Scientist: The target is a type II toxin-antitoxin system RelE/ParE family toxin from an unclassified Flavobacterium.

Target sequence: MNYSLKILAVSKQDIKEIALWYGGKQSNLEKKFINAVKKEVSIIHKNPFLYQIRYDDVRIAFTATFPYSIHFTIYQTTIVIKAVYHTSRNSKIWVNQD

Starting minibinder: MKPEEIFKELLSSGEKEKALKFILYVVFGYDPDKPLSEDAKYKLEQLREIGERYTEEELVSLAETLLEEFGDDKEFAERVYRKLNA

Modelled complex:
């Protein structure tokens, strides 16, 4: 499992904006959110094939506690984190599942 | 000087608007050398609203979290600080 990890600038922007939103709700909630994302990214990094392809070549992982999905691909030997979305934005994927 | 300490210095000196702009430029990546885009203005208003509701301690905690994770370019942060004080 010697994959490199790349978080796209747009994905970092997603995380920053969500963290700011949680910080606006309650102090320290932004830190808990960031830590949940980091934990799930670590799991993806250790075993990216644990996650099925859900659309195109994209796999989806879900953060613990927070209702967010991490969209990533595996390209050659690189894991690319492409987006972080609220799970409600995946409603089309949920409807089309199976 | 660490970006977190710059933020605290700006806030403790009574320069709350500059402290929020520091986050805008250093964390959210807007260009300090250009007029604020409409998107940047919206983000700054979001930061202002948080700054109005938060205690100073809460605002510092938020800024420390964001700067630690996303604002680690010390040289750029120092440039922004100088520009805000110009």
């Amino acid at each position: 499992m010697n994959y490199s990890l790349k978080i796209l600038a747009v994905s970092k922007q997603d995380i920053k904006e969500i963290a700011l939103w949680y910080g606006g709700k309650q102090s320290n909630l932004e830190k808990k959110f960031i830590n949940a994302v980091k934990k799930e990214v670590s799991i993806i990094h250790k075993n990216p094939f644990l996650y099925q392809i859900r659309y195109d070549d994209v796999r989806i992982a879900f953060t613990a506690t927070f209702p967010y999905s991490i969209h990533f691909t595996i390209y050659q030997t690189t894991i690319v984190i492409k987006a972080v979305y609220h799970t409600s934005r995946n409603s089309k994927i949920w409807v089309n599942q199976d | 000087m660490k970006p977190e300490e710059i933020f605290k210095e700006l806030l403790s000196s009574g320069e709350k608007e500059k402290a929020l702009k520091f986050i805008l430029y250093v964390v959210f990546g807007y260009d300090p050398d250009k007029p604020l885009s409409e998107d940047a203005k919206y983000k700054l208003e979001q930061l202002r609203e948080i700054g109005e509701r938060y205690t100073e301690e809460e605002l510092v905690s938020l800024a420390e979290t964001l700067l630690e994770e996303f604002g680690d370019d010390k040289e750029f942060a120092e440039r922004v600080y100088r520009k805000l004080n110009a």

The structures and binding effects discussed here are all computed, not measured.

Does the Q46M variant bind the target less well than the starting design?

Colleague: No, it is predicted to bind better. Gln46, in the binder's third helix, rests against target Leu20, and methionine keeps that contact. A nonpolar side chain probably suits leucine better than a polar amide does. Nearby, binder Lys43 gains packing against target Glu17, while binder Ile50 loses touch with Leu20. Q46M becomes the baseline.

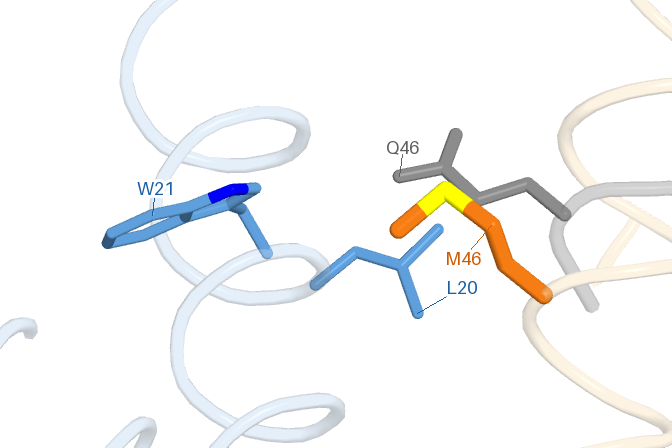
Q46M beside target Leu20 and Trp21, with the old side chain in gray, the new one in orange and target residues in blue. Here and below, any dashes link polar atoms that lie close in one sampled model; the text counts only contacts that most of the models share.

Scientist: Is K43F an upgrade over the baseline for binding?

Colleague: No, it's a large predicted downgrade. Binder Lys43, in helix 3, lies against target Glu17 and Leu20 and forms a salt bridge with Glu17. With phenylalanine, no reliable bound arrangement emerges. The ring offers nonpolar surface but no charge, so losing the salt bridge is a plausible cause.

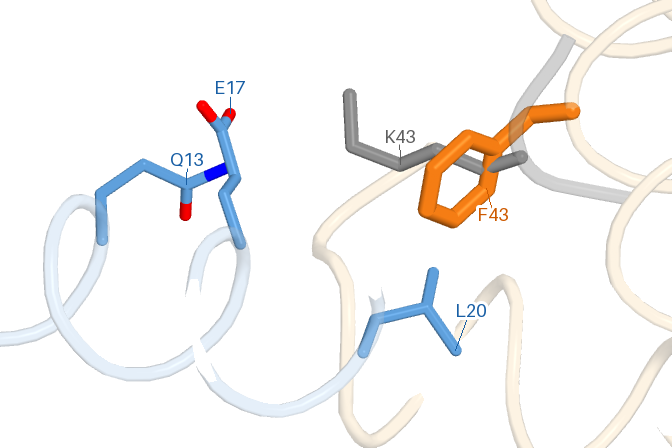
K43F laid onto the baseline pose, with target Gln13, Glu17 and Leu20.

Scientist: Should I expect T65Y to leave binding intact, or change it?

Colleague: Expect a change for the worse. Thr65, in binder helix 4, touches target Lys31. Tyrosine keeps that contact, reaches target Ile34 and hydrogen-bonds to target Asn35. Other contacts shift too, with binder Phe70 replacing binder Glu69 against Ile34. The added contacts look helpful, so they don't readily explain the decline.

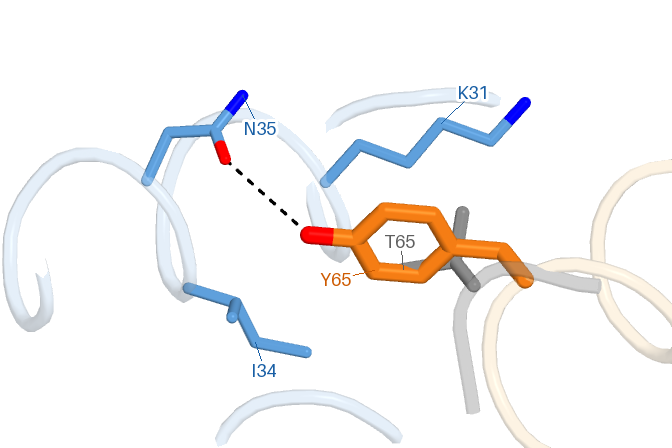
T65Y with target Lys31, Ile34 and Asn35.

Scientist: Estimate whether K34Y improves, impairs, or maintains binding.

Colleague: It likely impairs it, by a large predicted margin. Binder Lys34 sits in a loop, and neither it nor the tyrosine makes lasting contact with the target. The loop's shape or the binder's charge might matter, but the contacts offer no explanation.

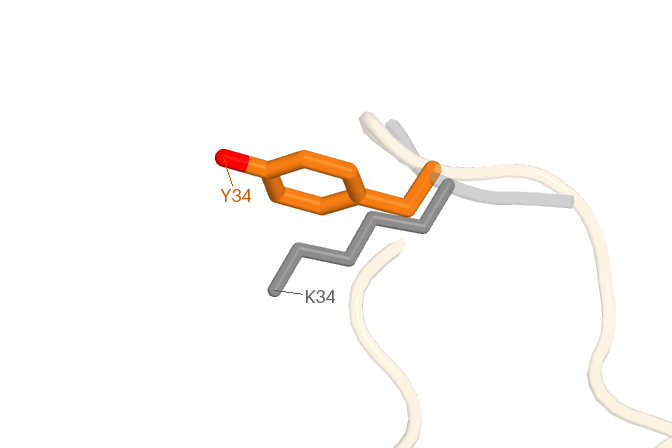
K34Y, with no target residue close enough to be drawn.

Scientist: Does the L66Y variant bind less well than the baseline?

Colleague: Yes, far less well in the prediction. Leu66, in binder helix 4, only grazes target Ala19 and Ile34, yet the tyrosine variant has no dependable placement on the target. I infer that this spot has little room for a large ring with a polar tip.

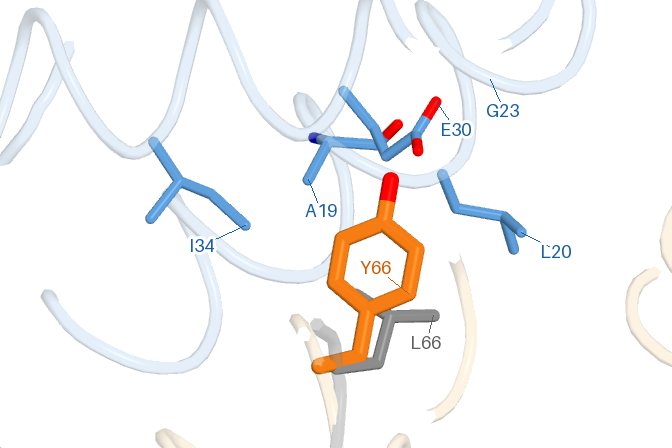
L66Y laid onto the baseline pose, with target Ala19, Leu20, Gly23, Glu30 and Ile34.

Scientist: Is K43M an upgrade for binding?

Colleague: No, the prediction is a steep downgrade, with no clear binding mode. Methionine resembles the long, flexible stem of binder Lys43 and could in principle cover target Leu20. It cannot pair with the charge on target Glu17, though, which suggests that a similar shape is not enough.

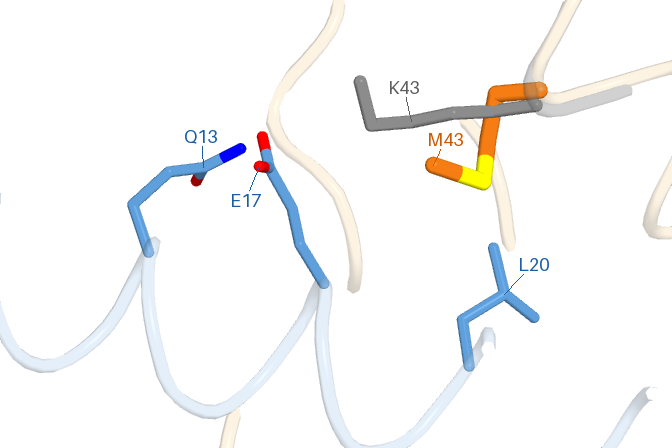
K43M laid onto the baseline pose, with target Gln13, Glu17 and Leu20.

Scientist: Should I expect K43W to preserve binding, or change it?

Colleague: Expect it to change, much for the worse. Tryptophan puts a broad, neutral ring where binder Lys43 meets target Glu17 and Leu20, and the modelled complex becomes uncertain. Extra surface apparently cannot make up for the missing charge pair.

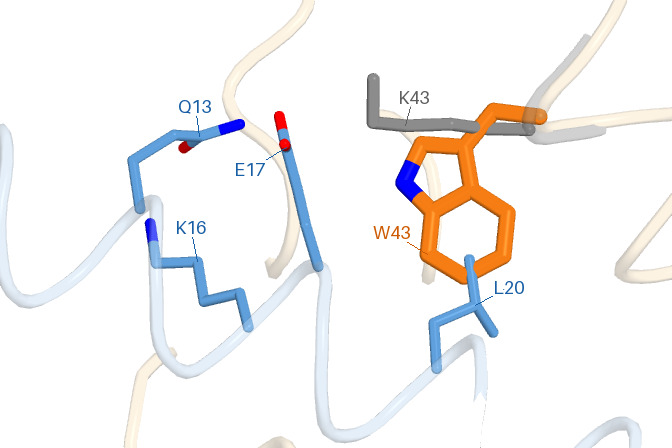
K43W laid onto the baseline pose, with target Gln13, Lys16, Glu17 and Leu20.

Scientist: Estimate whether V27Y improves, impairs, or maintains binding.

Colleague: It is predicted to impair it. Val27, in binder helix 2, leans on target Lys16 and hydrogen-bonds to it through the backbone. The variant docks differently, with Tyr27 hydrogen-bonding to target Glu40 and touching target Ile43 and Ala64. The ring may fit poorly at the original site, and its new contacts belong to a less favorable arrangement.

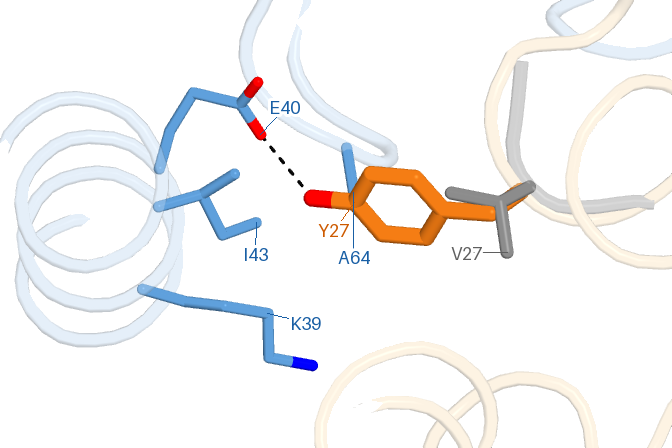
V27Y with the old binder laid onto the new pose, beside target Lys39, Glu40, Ile43 and Ala64.

Scientist: Does the K43A variant bind less well than the baseline?

Colleague: Yes, its computed binding is far weaker. Alanine keeps none of binder Lys43's contacts with target Glu17 and Leu20. Binder Ile50 regains Leu20, and binder Asp39 no longer sits near the like charge of Glu17, but these shifts don't compensate. Small, flexible and aromatic replacements all fare badly, pointing to the positive charge they all remove.

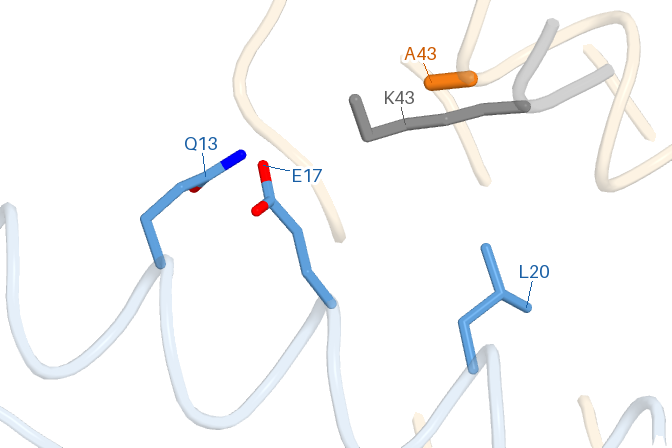
K43A with target Gln13, Glu17 and Leu20.

Scientist: Is S37P an upgrade over the baseline?

Colleague: Yes, it's a predicted upgrade. Neither serine nor proline at this binder loop position holds a contact with the target. Elsewhere, binder Met46 now reaches target Trp21, and binder Phe70 meets target Ile34. Proline restricts the backbone, so it may steady the loop leading into helix 3 and help indirectly. The baseline is now Q46M+S37P.

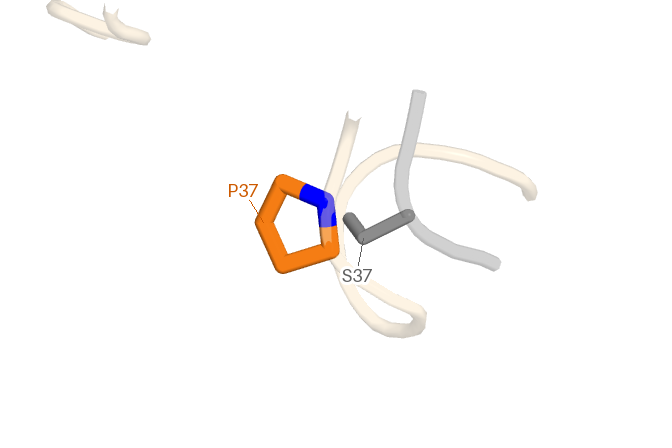
S37P, with no target residue near enough to be shown.

Scientist: Should I expect Y42R to leave binding intact, or change it?

Colleague: Expect it to stay about intact. Tyr42, in binder helix 3, hydrogen-bonds to target Glu17 in the baseline. Arginine might seem a natural partner for that glutamate, but it forms no persistent target contact. The hydrogen bond appears dispensable, though with nothing gained, Tyr42 stays.

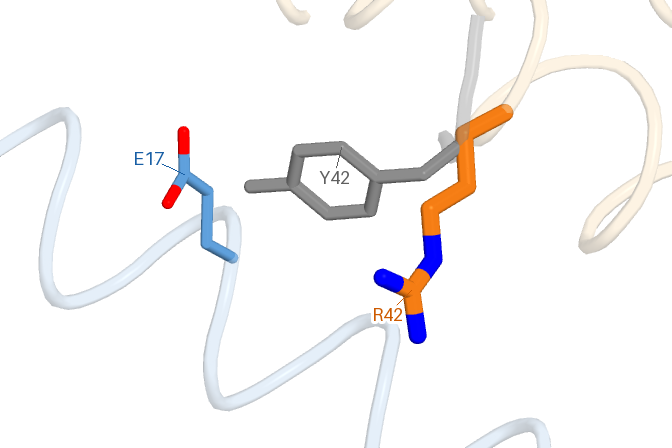
Y42R with target Glu17.

Scientist: Estimate whether Y42N improves, impairs, or maintains binding.

Colleague: It likely maintains it, going by the prediction. The shorter asparagine also gives up the hydrogen bond to target Glu17, and binder Met46 slips off target Trp21. Binder position 42 thus seems far more tolerant than position 43, although both reach the same glutamate. The baseline is unchanged.

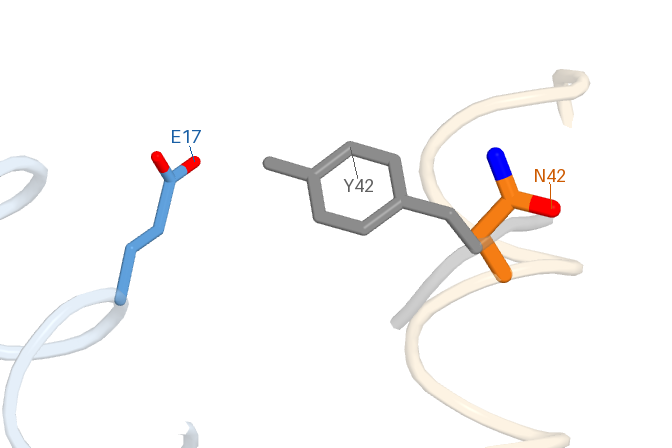
Y42N with target Glu17.

Scientist: Does the E69D variant bind less well than the baseline?

Colleague: No, about as well, as modelled. Glu69, in binder helix 4, touches target Ile34 and forms a salt bridge with target Lys38. Aspartate, one carbon shorter, keeps the bridge but loses the packing, and binder Met46, Tyr54 and Phe70 shed contacts too. Keeping the charge may be enough here. The mutation isn't carried forward.

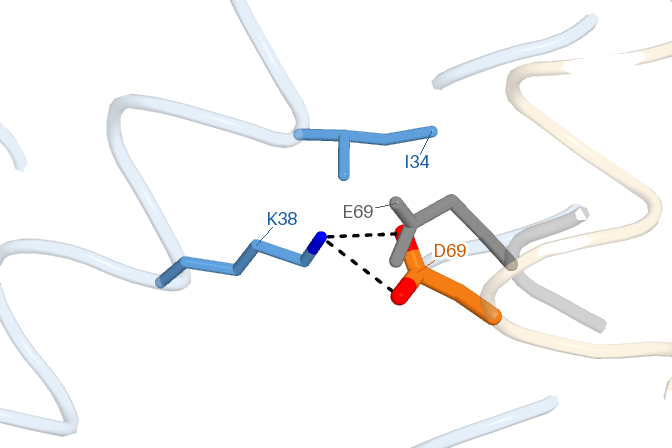
E69D with target Ile34 and Lys38.

Scientist: Is F28D an upgrade for binding?

Colleague: No, it's a severe predicted downgrade. Phe28, in binder helix 2, spreads across target Lys16, Glu17 and Leu20. With aspartate, the binder finds no convincing docked position. The mutation removes a broad nonpolar surface and probably brings a negative charge near Glu17, and either could be costly.

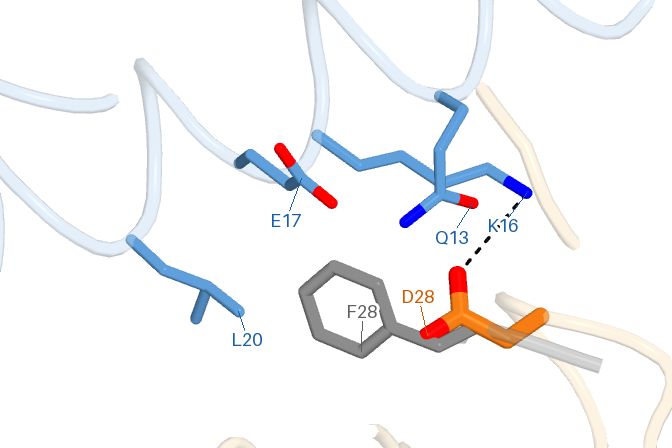
F28D with target Gln13, Lys16, Glu17 and Leu20.

Scientist: With S37P in the baseline, should I expect T65Y to leave binding intact, or change it?

Colleague: Expect a change for the worse again. Where binder Thr65 touches only target Lys31, tyrosine also covers target Glu30 and Ile34. Binder Glu69 again loses Ile34, and this time binder Lys43 loses its salt bridge to target Glu17. In both backgrounds, the bulky ring may disturb how the rest of the binder sits.

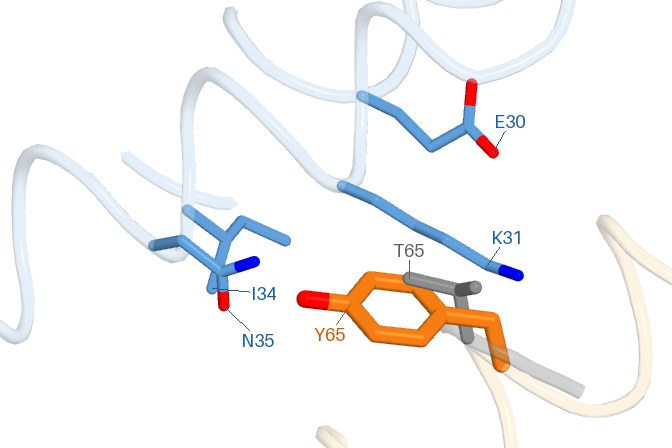
T65Y with target Glu30, Lys31, Ile34 and Asn35.

Scientist: Estimate whether L62F improves, impairs, or maintains binding.

Colleague: It is predicted to improve it. Leu62, in binder helix 4, lies against target Glu30, and phenylalanine keeps the same partner, while binder Phe70 lets go of target Ile34. A flat ring may fit the glutamate's nonpolar stem better, though no new contact accounts for the gain. The baseline becomes Q46M+S37P+L62F.

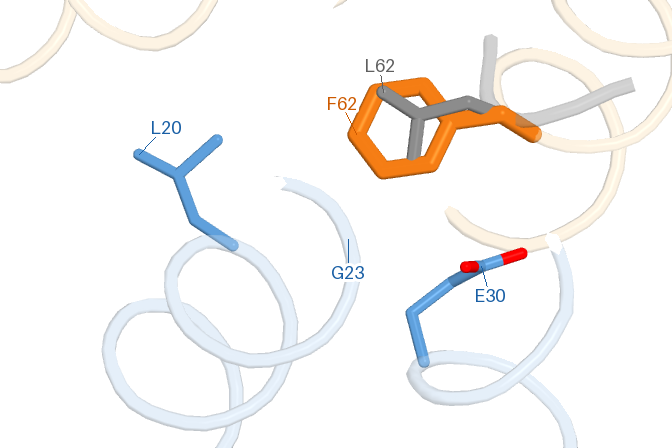
L62F with target Leu20, Gly23 and Glu30.

Scientist: Does the F62Y variant bind less well than that baseline?

Colleague: Yes, less well by prediction. Tyrosine rests on target Glu30 just as binder Phe62 does, but its added hydroxyl gains no hydrogen bond to the target. Partly burying a polar group without a partner could explain the cost.

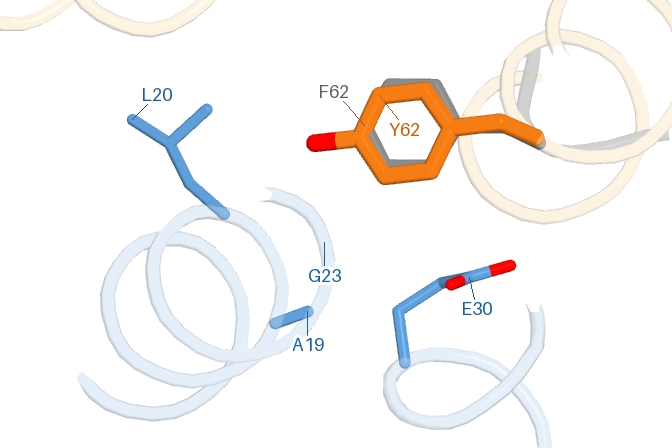
F62Y with target Ala19, Leu20, Gly23 and Glu30.

Scientist: Is I50S an upgrade over the baseline?

Colleague: No, it's a computed downgrade. Ile50, in binder helix 3, covers target Gly23 and Gly24, which serine hardly reaches. Glycines have no side chain, so the binder probably has to supply the bulk that fills this space. Binder Arg53 gains a hydrogen bond to the backbone of target Lys25, and binder Phe70 regains target Ile34, without offsetting the loss.

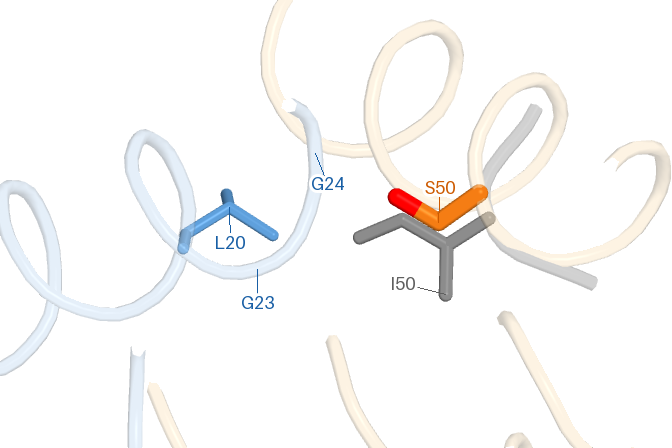
I50S with target Leu20, Gly23 and Gly24.

Scientist: Should I expect F62W to leave binding intact, or change it?

Colleague: Expect it to weaken. Tryptophan contacts target Glu30, as binder Phe62 does, so the contacts alone don't separate them. Like tyrosine, it is larger than phenylalanine and carries a polar group, which suggests that a plain ring best matches this space.

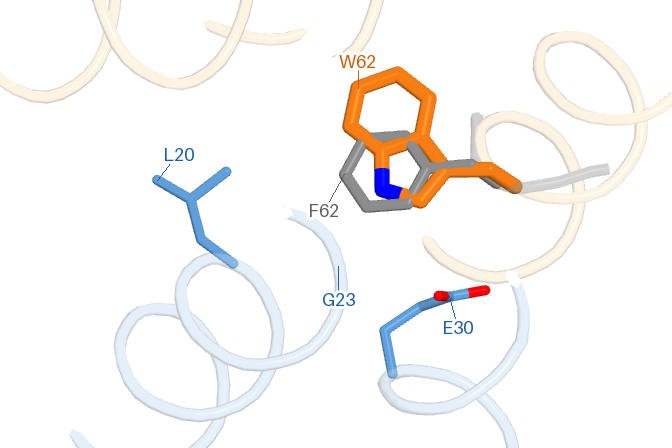
F62W with target Leu20, Gly23 and Glu30.

Scientist: Which design comes out best overall?

Colleague: Q46M+S37P+L62F. It is predicted to bind far better than the starting design, and its interface is modelled with confidence.

Its sequence: MKPEEIFKELLSSGEKEKALKFILYVVFGYDPDKPLPEDAKYKLEMLREIGERYTEEELVSFAETLLEEFGDDKEFAERVYRKLNA

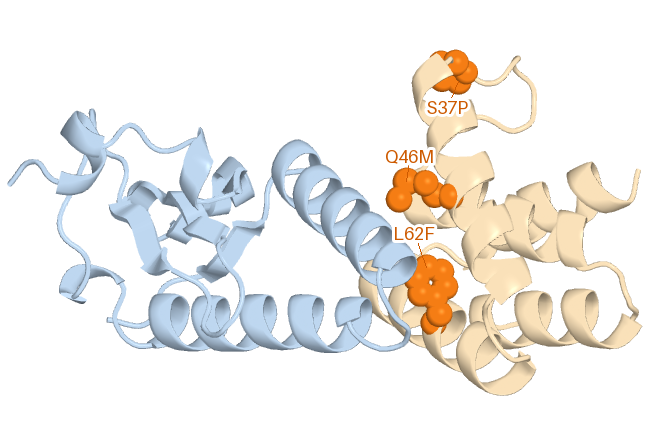
The whole final complex, with the target in pale blue, the binder in pale orange and the side chains changed by Q46M+S37P+L62F as orange spheres.

Scientist: What does this target want from a binder?

Colleague: The predictions favor nonpolar cover around target Leu20, supplied by binder Phe28, Met46 and Leu47, next to a positive Lys43 that pairs with target Glu17. They also favor a substantial nonpolar side chain at binder position 50, over target Gly23 and Gly24, and phenylalanine at binder position 62, against target Glu30. Away from the contact surface, proline is preferred to serine at binder position 37.

Around that core, binder Val27 and Phe70 meet target Lys16, while binder Arg53 and Tyr54 hydrogen-bond to the backbone of those glycines, though no variant isolates Arg53, Tyr54 or Phe70. Either acidic residue serves at binder position 69, opposite target Lys38, and binder position 42 tolerates arginine or asparagine.

The predictions argue against neutralizing binder Lys43, making Phe28 acidic, or shrinking Ile50 to serine. They also disfavor tyrosine at binder positions 27, 34, 62, 65 and 66, and tryptophan at 62. A larger side chain can touch more of this target and still lower predicted binding.